# Fitting a nanobody to a charged face of a bacterial ferredoxin domain

A protein surface rich in lysine, glutamate and glutamine is comfortable in water, so a binder has to replace the hydration it strips away with well-placed polar partners and close packing. That is the problem at this site on a bacterial 4Fe-4S ferredoxin-type domain-containing protein, where charged loops flank short strands.

Target: MTVQNKGIKVENCGKGRADWYLYTELCKGCGLCITKCPINKKGENCLQWSKEVGLYATPAVQPDPEKCIACGTCELLCPDSAIRIEKK

Starting nanobody (VHH): QVQLQESGGGLVQAGGSLRLSCAASGRISSNYNMGWFRQAPGKEREFVAAIRRKYGAKYDADSVKGRFAISRDNAKNTVYLQMNSLKPEDTAVYYCAADNSKLLPRYPEDYTYWGQGTQVTVSS

Folding the sequences together gives this model.
Amino acid sequence: MTVQNKGIKVENCGKGRADWYLYTELCKGCGLCITKCPINKKGENCLQWSKEVGLYATPAVQPDPEKCIACGTCELLCPDSAIRIEKK
Amino acid sequence: QVQLQESGGGLVQAGGSLRLSCAASGRISSNYNMGWFRQAPGKEREFVAAIRRKYGAKYDADSVKGRFAISRDNAKNTVYLQMNSLKPEDTAVYYCAADNSKLLPRYPEDYTYWGQGTQVTVSS
């Protein structure tokens, strides 16, 4: 059952590898996705805090669409299931 | 140092389609975001859609999702807004905007360069 459709959809993220979604109404702003993003761990600034706000008016996230590699780590690890990646 | 010129606005019947164009000139690189905002009388300027020129990453507002499509032609330094299934509520002045931030911003204050606007009127 698709419960939530509100949020951010970044089409052609990862140089066209995926569409990236954040369901802002589910995101509690924990920052785990930023910490665990492989590109961020390499010292590049891909997944980052944005001006979007989540469930508790906490900062939400958005990827740099050119640095993202569409690996799915953020989708897998989000404790609130707020991130979806649709690979192309 | 970047100038934006919108075109393609006009009067159209509800259910119809219209394509807006925004030609950019000046020192614009593939790293720029370009997007569309709209402002109806008595309302604040509202985000419609944005596209990153380099690889075409894009996102659109929920209110137009499935009906409007942003695209670009980098050889012409132009972005397009294809508007389908138009409704009277889409009546507004449509503004082109550009910025060079790393994310795809959706707030007017995030955009540095603006066009003069083109009127779109949707009659019932």

Numbering is sequential along each chain, with no antibody scheme applied. All structures and binding effects here are computed, and only experiments could confirm them. Each trial modifies the best design so far, called the parent, and every substitution is in the nanobody.

## CDR3 near target Gln48 and Lys51

Trial 1 makes K102S in CDR3, and the predicted effect is positive. The lysine only grazes target Asp64 and Pro65, and serine keeps those light contacts while also brushing Gln48. So small a change doesn't explain the gain, though a short side chain may be easier to accommodate. K102S carries forward.

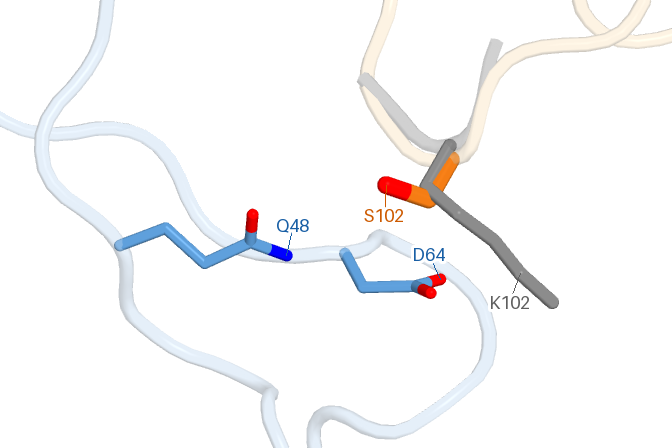
K102S near target Gln48 and Asp64, with the old side chain gray, the new one orange and target residues blue. Here and below, any dashes link polar atoms that lie close in one sampled model; the text goes by what most predictions agree on, which may be fewer bonds.

Trial 2, Y107T+E109D, is expected to be a weaker binder and is dropped. In the parent, CDR3's Tyr107 lies against target Lys51 while Glu109 forms a salt bridge to it. Threonine hardly reaches that lysine, and aspartate has no lasting target contact. Both replacements are shorter, so lost reach is a plausible cause.

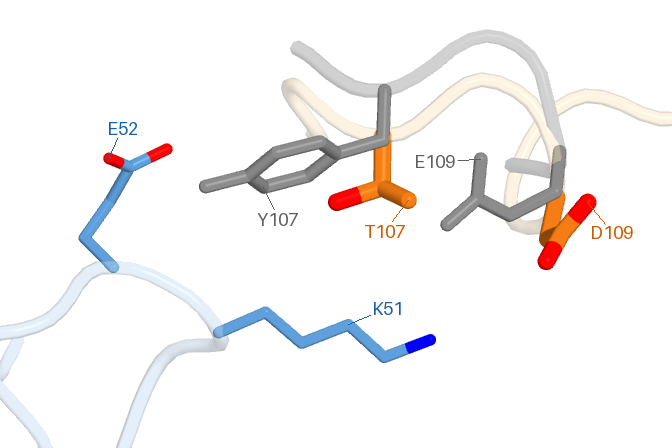
Y107T+E109D with target Lys51 and Glu52.

For trial 3, D110Y, the predicted effect is strongly negative. Asp110 in CDR3 both packs against target Lys51 and pairs with its charge. With tyrosine there, no reliable bound arrangement emerges, which suggests that a bulky neutral ring cannot stand in for the compact carboxylate. The parent keeps Asp110.

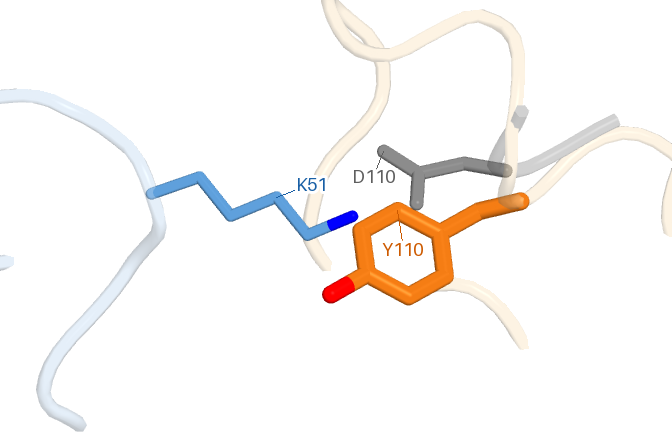
D110Y overlaid on the parent's pose, beside target Lys51.

## CDR2 along target Glu66 and Glu11

Trial 4 combines R52Q+Y55Q in CDR2 and is expected to be a much weaker binder. The parent's Arg52 forms a salt bridge with target Glu66, and Tyr55 rests against target Lys15 and Glu66. The glutamines remove a positive charge and a broad ring together, and the placement becomes uncertain. Either loss could be responsible.

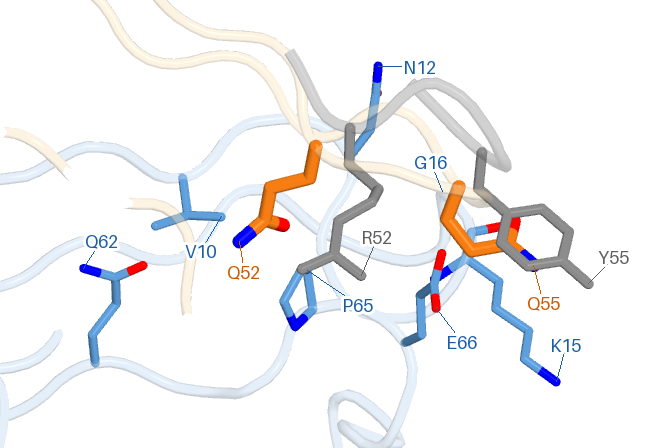
R52Q+Y55Q overlaid on the parent's pose, with target residues including Lys15 and Glu66.

With K54N+A57W in trial 5, the predicted effect is sharply negative. In the parent's CDR2, Lys54 lies against target Glu66 and Ala57 against target Pro65. Asparagine removes a positive charge near an acid, while tryptophan may crowd the proline. The variant has no trustworthy pose to tell these explanations apart.

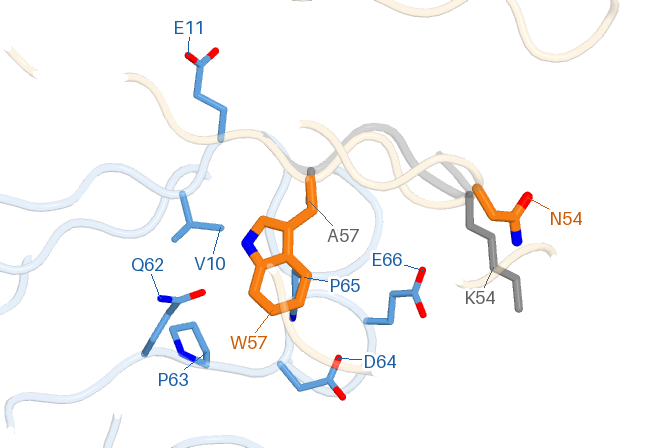
K54N+A57W overlaid on the parent's pose, near target Pro65 and Glu66.

Trial 6 makes R52N+S102K, and a far weaker binder is expected. No dependable complex is found. Restoring Lys102 leaves this variant just R52N away from the starting design, which does have a defined interface. That points to Arg52, as the short, neutral asparagine cannot reproduce its salt bridge to target Glu66.

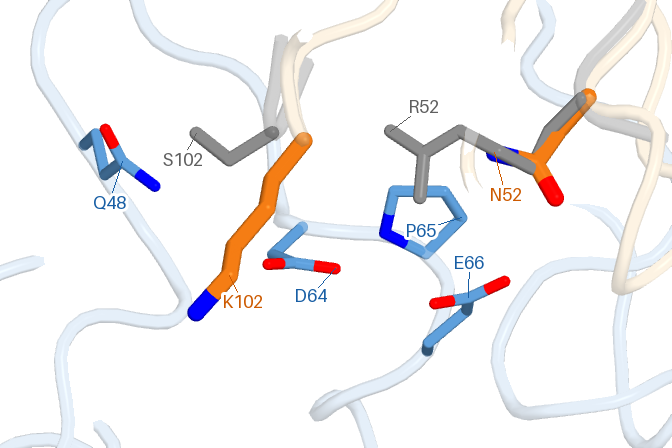
R52N+S102K overlaid on the parent's pose, with target Gln48, Asp64 and Glu66.

Trial 7, G56E+S102Y, has a strongly negative predicted effect. CDR2's Gly56 hydrogen bonds through its backbone to target Asn12. Glutamate restricts that backbone and adds charge near an acidic region, while tyrosine adds bulk where Ser102 fits lightly. Either might explain why the binding mode is unresolved.

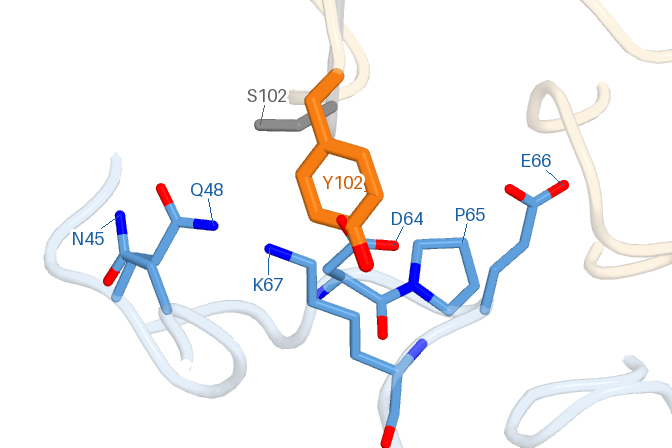
S102Y overlaid on the parent's pose, near target Gln48, Asp64 and Pro65.

K58Y alone, in trial 8, is expected to give a much weaker binder. Lys58 in CDR2 makes a backbone-to-backbone hydrogen bond with target Glu11 and packs against it. Tyrosine could in principle keep that bond, yet no convincing pose results. The side chain therefore seems to matter, perhaps because its positive charge eases the approach of the framework's Asp60 to the same glutamate.

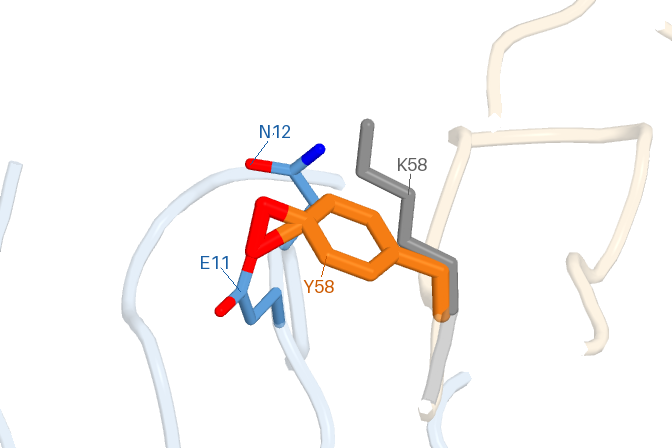
K58Y beside target Glu11 and Asn12.

## CDR3 across target Glu52 and Gln62

In trial 9, R106G+D110S, the predicted effect is heavily negative. The parent's Arg106 pairs with target Glu52 and Asp110 with target Lys51, matching neighboring opposite charges. This variant gives up both salt bridges, probably loosens the loop with glycine, and has no well-defined placement.

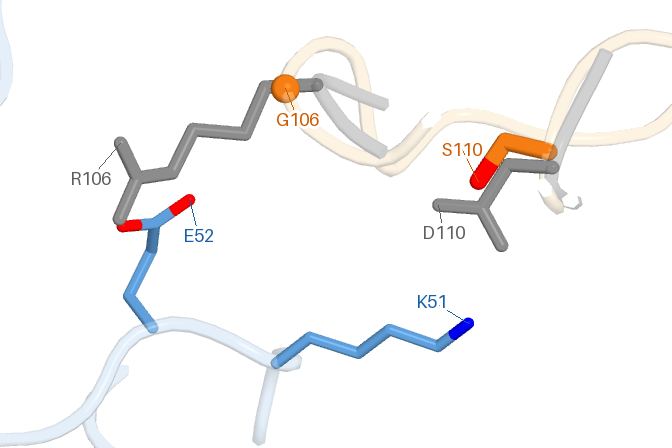
R106G+D110S overlaid on the parent's pose, with target Lys51 and Glu52.

Trial 10 makes L103D+Y107W and is expected to be a far weaker binder. The parent's Leu103 nestles against target Gln48, Gln62 and Pro63, where aspartate would probably pay to shed water. Tryptophan also enlarges the ring that meets target Lys51. Without a credible complex, the two effects cannot be separated.

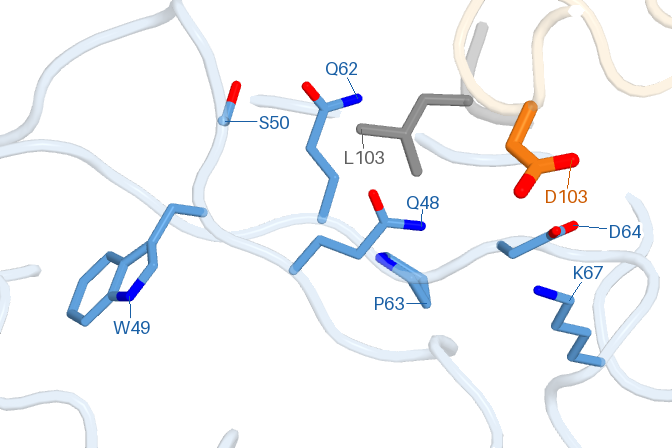
L103D among target Gln48, Gln62 and Pro63.

For A57I+L103V in trial 11, the predicted effect is again strongly negative. Both positions stay nonpolar, yet the docking becomes unreliable. Isoleucine may be too large against target Pro65, or valine too short to cover the target glutamines as leucine does.

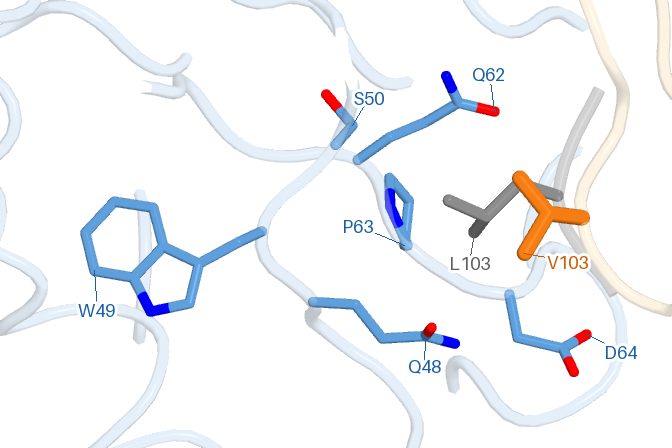
L103V overlaid on the parent's pose, near target Gln48, Gln62 and Pro63.

Trial 12, L103I+L104I, is expected to be a stronger binder. Ile103 still packs against target Gln48 and Gln62, though no longer Pro63. Ile104 keeps the leucine's backbone hydrogen bond to target Gln62 and adds contact with Pro65.

Elsewhere, the nanobody's Arg52 gains a salt bridge to target Asp64 and contact with Pro65. Tyr59 now packs against target Glu52, while Arg106 loses its salt bridge to that residue. Moving the side-chain branches without changing their size seems to reseat the interface favorably. Both substitutions join the parent, with neither tested alone.

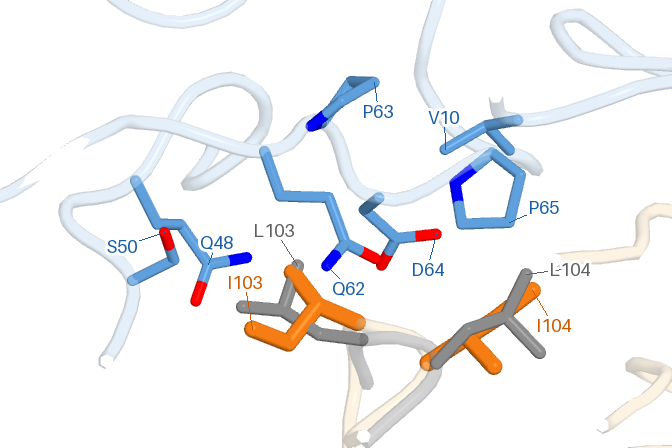
L103I+L104I with target residues including Gln48, Gln62 and Pro65.

## Contacts around target Lys51, Pro65 and Gln48

Trial 13 applies I103S+D110Y, and the predicted effect is strongly negative. Serine offers little to replace Ile103's packing on target Gln48 and Gln62, tyrosine cannot form the salt bridge to target Lys51, and the pose is uncertain. D110Y was very unfavorable by itself earlier, so this says little about Ser103.

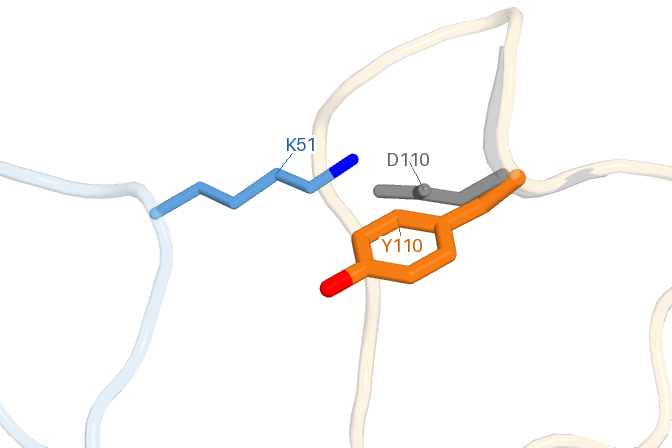
D110Y overlaid on the parent's pose, next to target Lys51.

A much weaker binder is expected from trial 14, K54H+A57N. Lys54 only brushes target Glu66 in this parent, but its charge could still help at a distance, and histidine is mostly neutral. Asparagine puts a larger, polar group where Ala57 meets target Pro65. No reliable complex emerges to show which matters more.

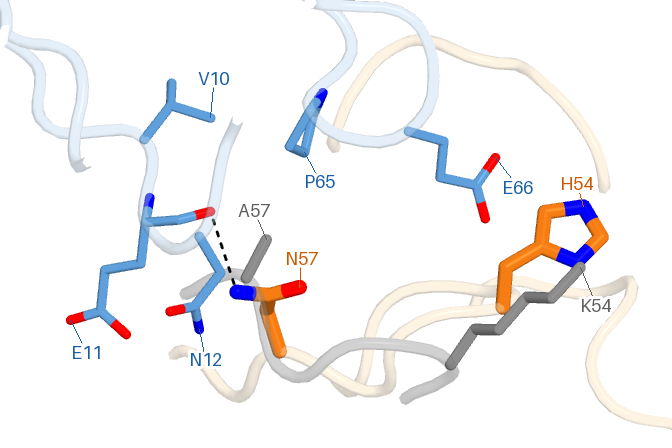
K54H+A57N near target Pro65 and Glu66.

Trial 15, A57I+Y107K, has a large negative predicted effect and no settled pose. Isoleucine again adds bulk beside target Pro65, and lysine replaces the ring on target Lys51 with a like charge. Every enlargement of Ala57 so far has fared poorly, though always alongside another substitution.

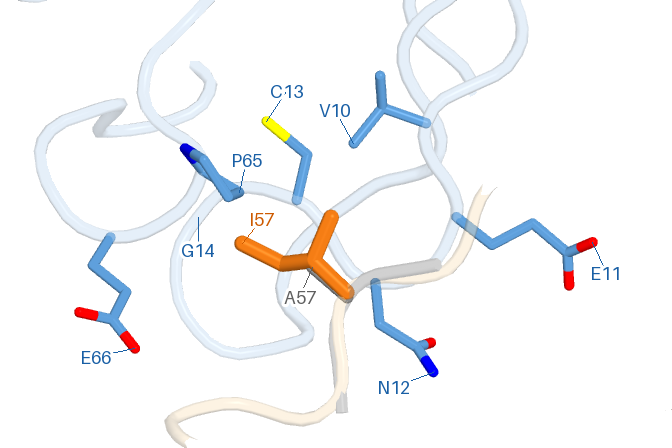
A57I overlaid on the parent's pose, near target Val10, Asn12 and Pro65.

With I103N+I104V, trial 16 is expected to be a far weaker binder. Asparagine makes the contact with the target glutamines polar, and valine trims the side chain that reaches target Pro65. Reduced nonpolar packing is a reasonable reading, although the variant cannot be placed with confidence.

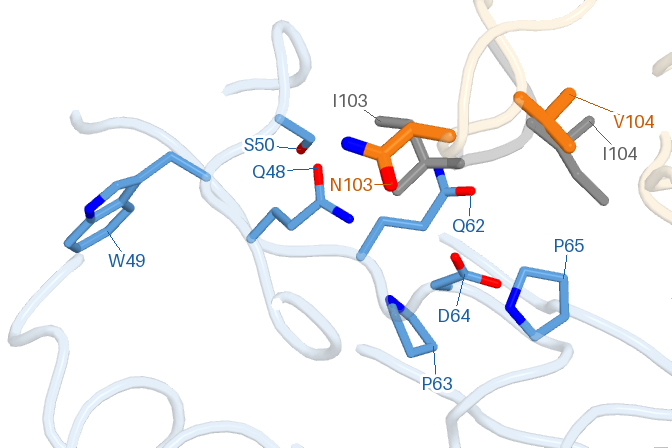
I103N+I104V overlaid on the parent's pose, with target Gln48, Gln62 and Pro65.

The predicted effect of trial 17, S102Y+Y107L, is sharply negative. In this parent Ser102 hydrogen bonds to target Gln48, a bond that tyrosine's distant hydroxyl is unlikely to reproduce. Leucine also removes the flat ring against target Lys51. The binding mode is unresolved, and either change could contribute.

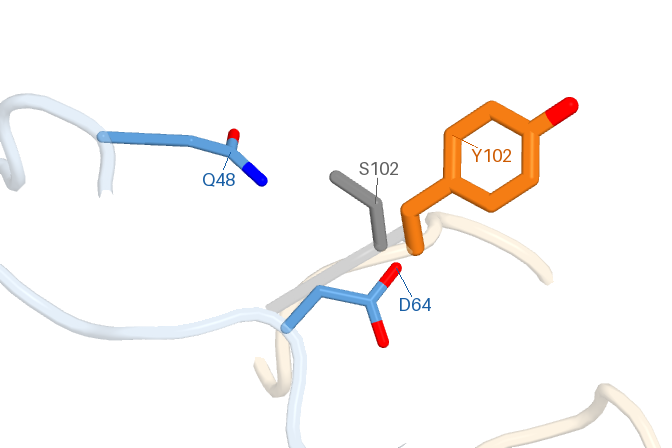
S102Y overlaid on the parent's pose, beside target Gln48 and Asp64.

## CDR1 and the CDR2 edge near the target's strands

Trial 18 makes N31S+Y59Q, and the predicted effect is positive. Position 31 in CDR1 has no persistent target contact as either residue. CDR2's Tyr59 packs against target Ile8 and Glu52 and hydrogen bonds to the latter, whereas Gln59 lies against target Val10 and hydrogen bonds to Gln62.

The nanobody's Arg106 regains its salt bridge to target Glu52, Tyr107 packs there too, and Glu109 pairs with target Lys51 again. Ile104 loses its backbone bond to target Gln62. Removing the tyrosine may free Glu52 for CDR3, though an indirect effect of N31S cannot be excluded. Both substitutions are kept.

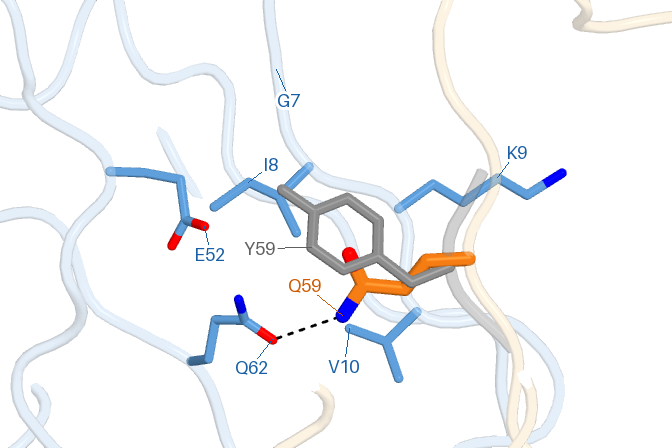
Y59Q with target Ile8, Val10, Glu52 and Gln62.

## What this target wants

The best design overall carries N31S+Y59Q+K102S+L103I+L104I. It is expected to be a much stronger binder than the starting nanobody, with moderate confidence in its modelled interface.

Final sequence: QVQLQESGGGLVQAGGSLRLSCAASGRISSSYNMGWFRQAPGKEREFVAAIRRKYGAKQDADSVKGRFAISRDNAKNTVYLQMNSLKPEDTAVYYCAADNSSIIPRYPEDYTYWGQGTQVTVSS

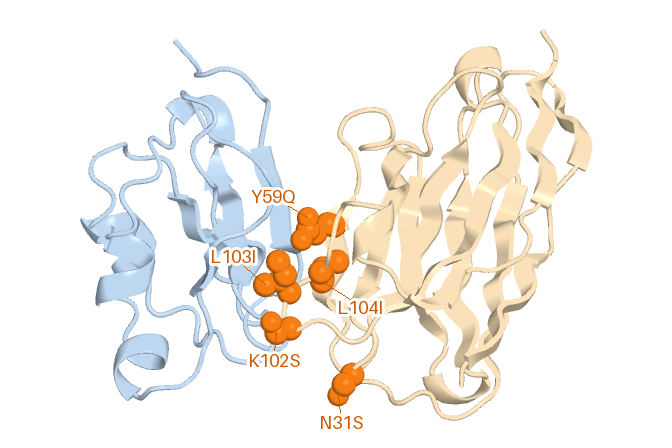
The final complex, with the target pale blue, the nanobody pale orange and side chains that differ from the start as orange spheres.

The predictions favor matching charges at both ends of the site. In CDR2, that means Arg52 against target Asp64 and Glu66, Lys54 nearby, and Lys58 along target Glu11. In CDR3, it means Asp110 and Glu109 against target Lys51, and Arg106 against target Glu52. The nanobody's Tyr55 and Tyr107 provide flat surfaces for the target's long charged side chains.

Between those ends, shape appears to matter. The favored binder has small residues at 56, 57 and 102, isoleucines at 103 and 104, and a glutamine at 59 that hydrogen bonds to target Gln62.

The clearest things to avoid are tyrosine at binder position 58 or 110 and loss of Arg52. Added bulk at 57 or 102, shorter or polar residues at 103, and replacement of Tyr107 also look unfavorable, but that evidence comes mostly from paired substitutions and is less certain.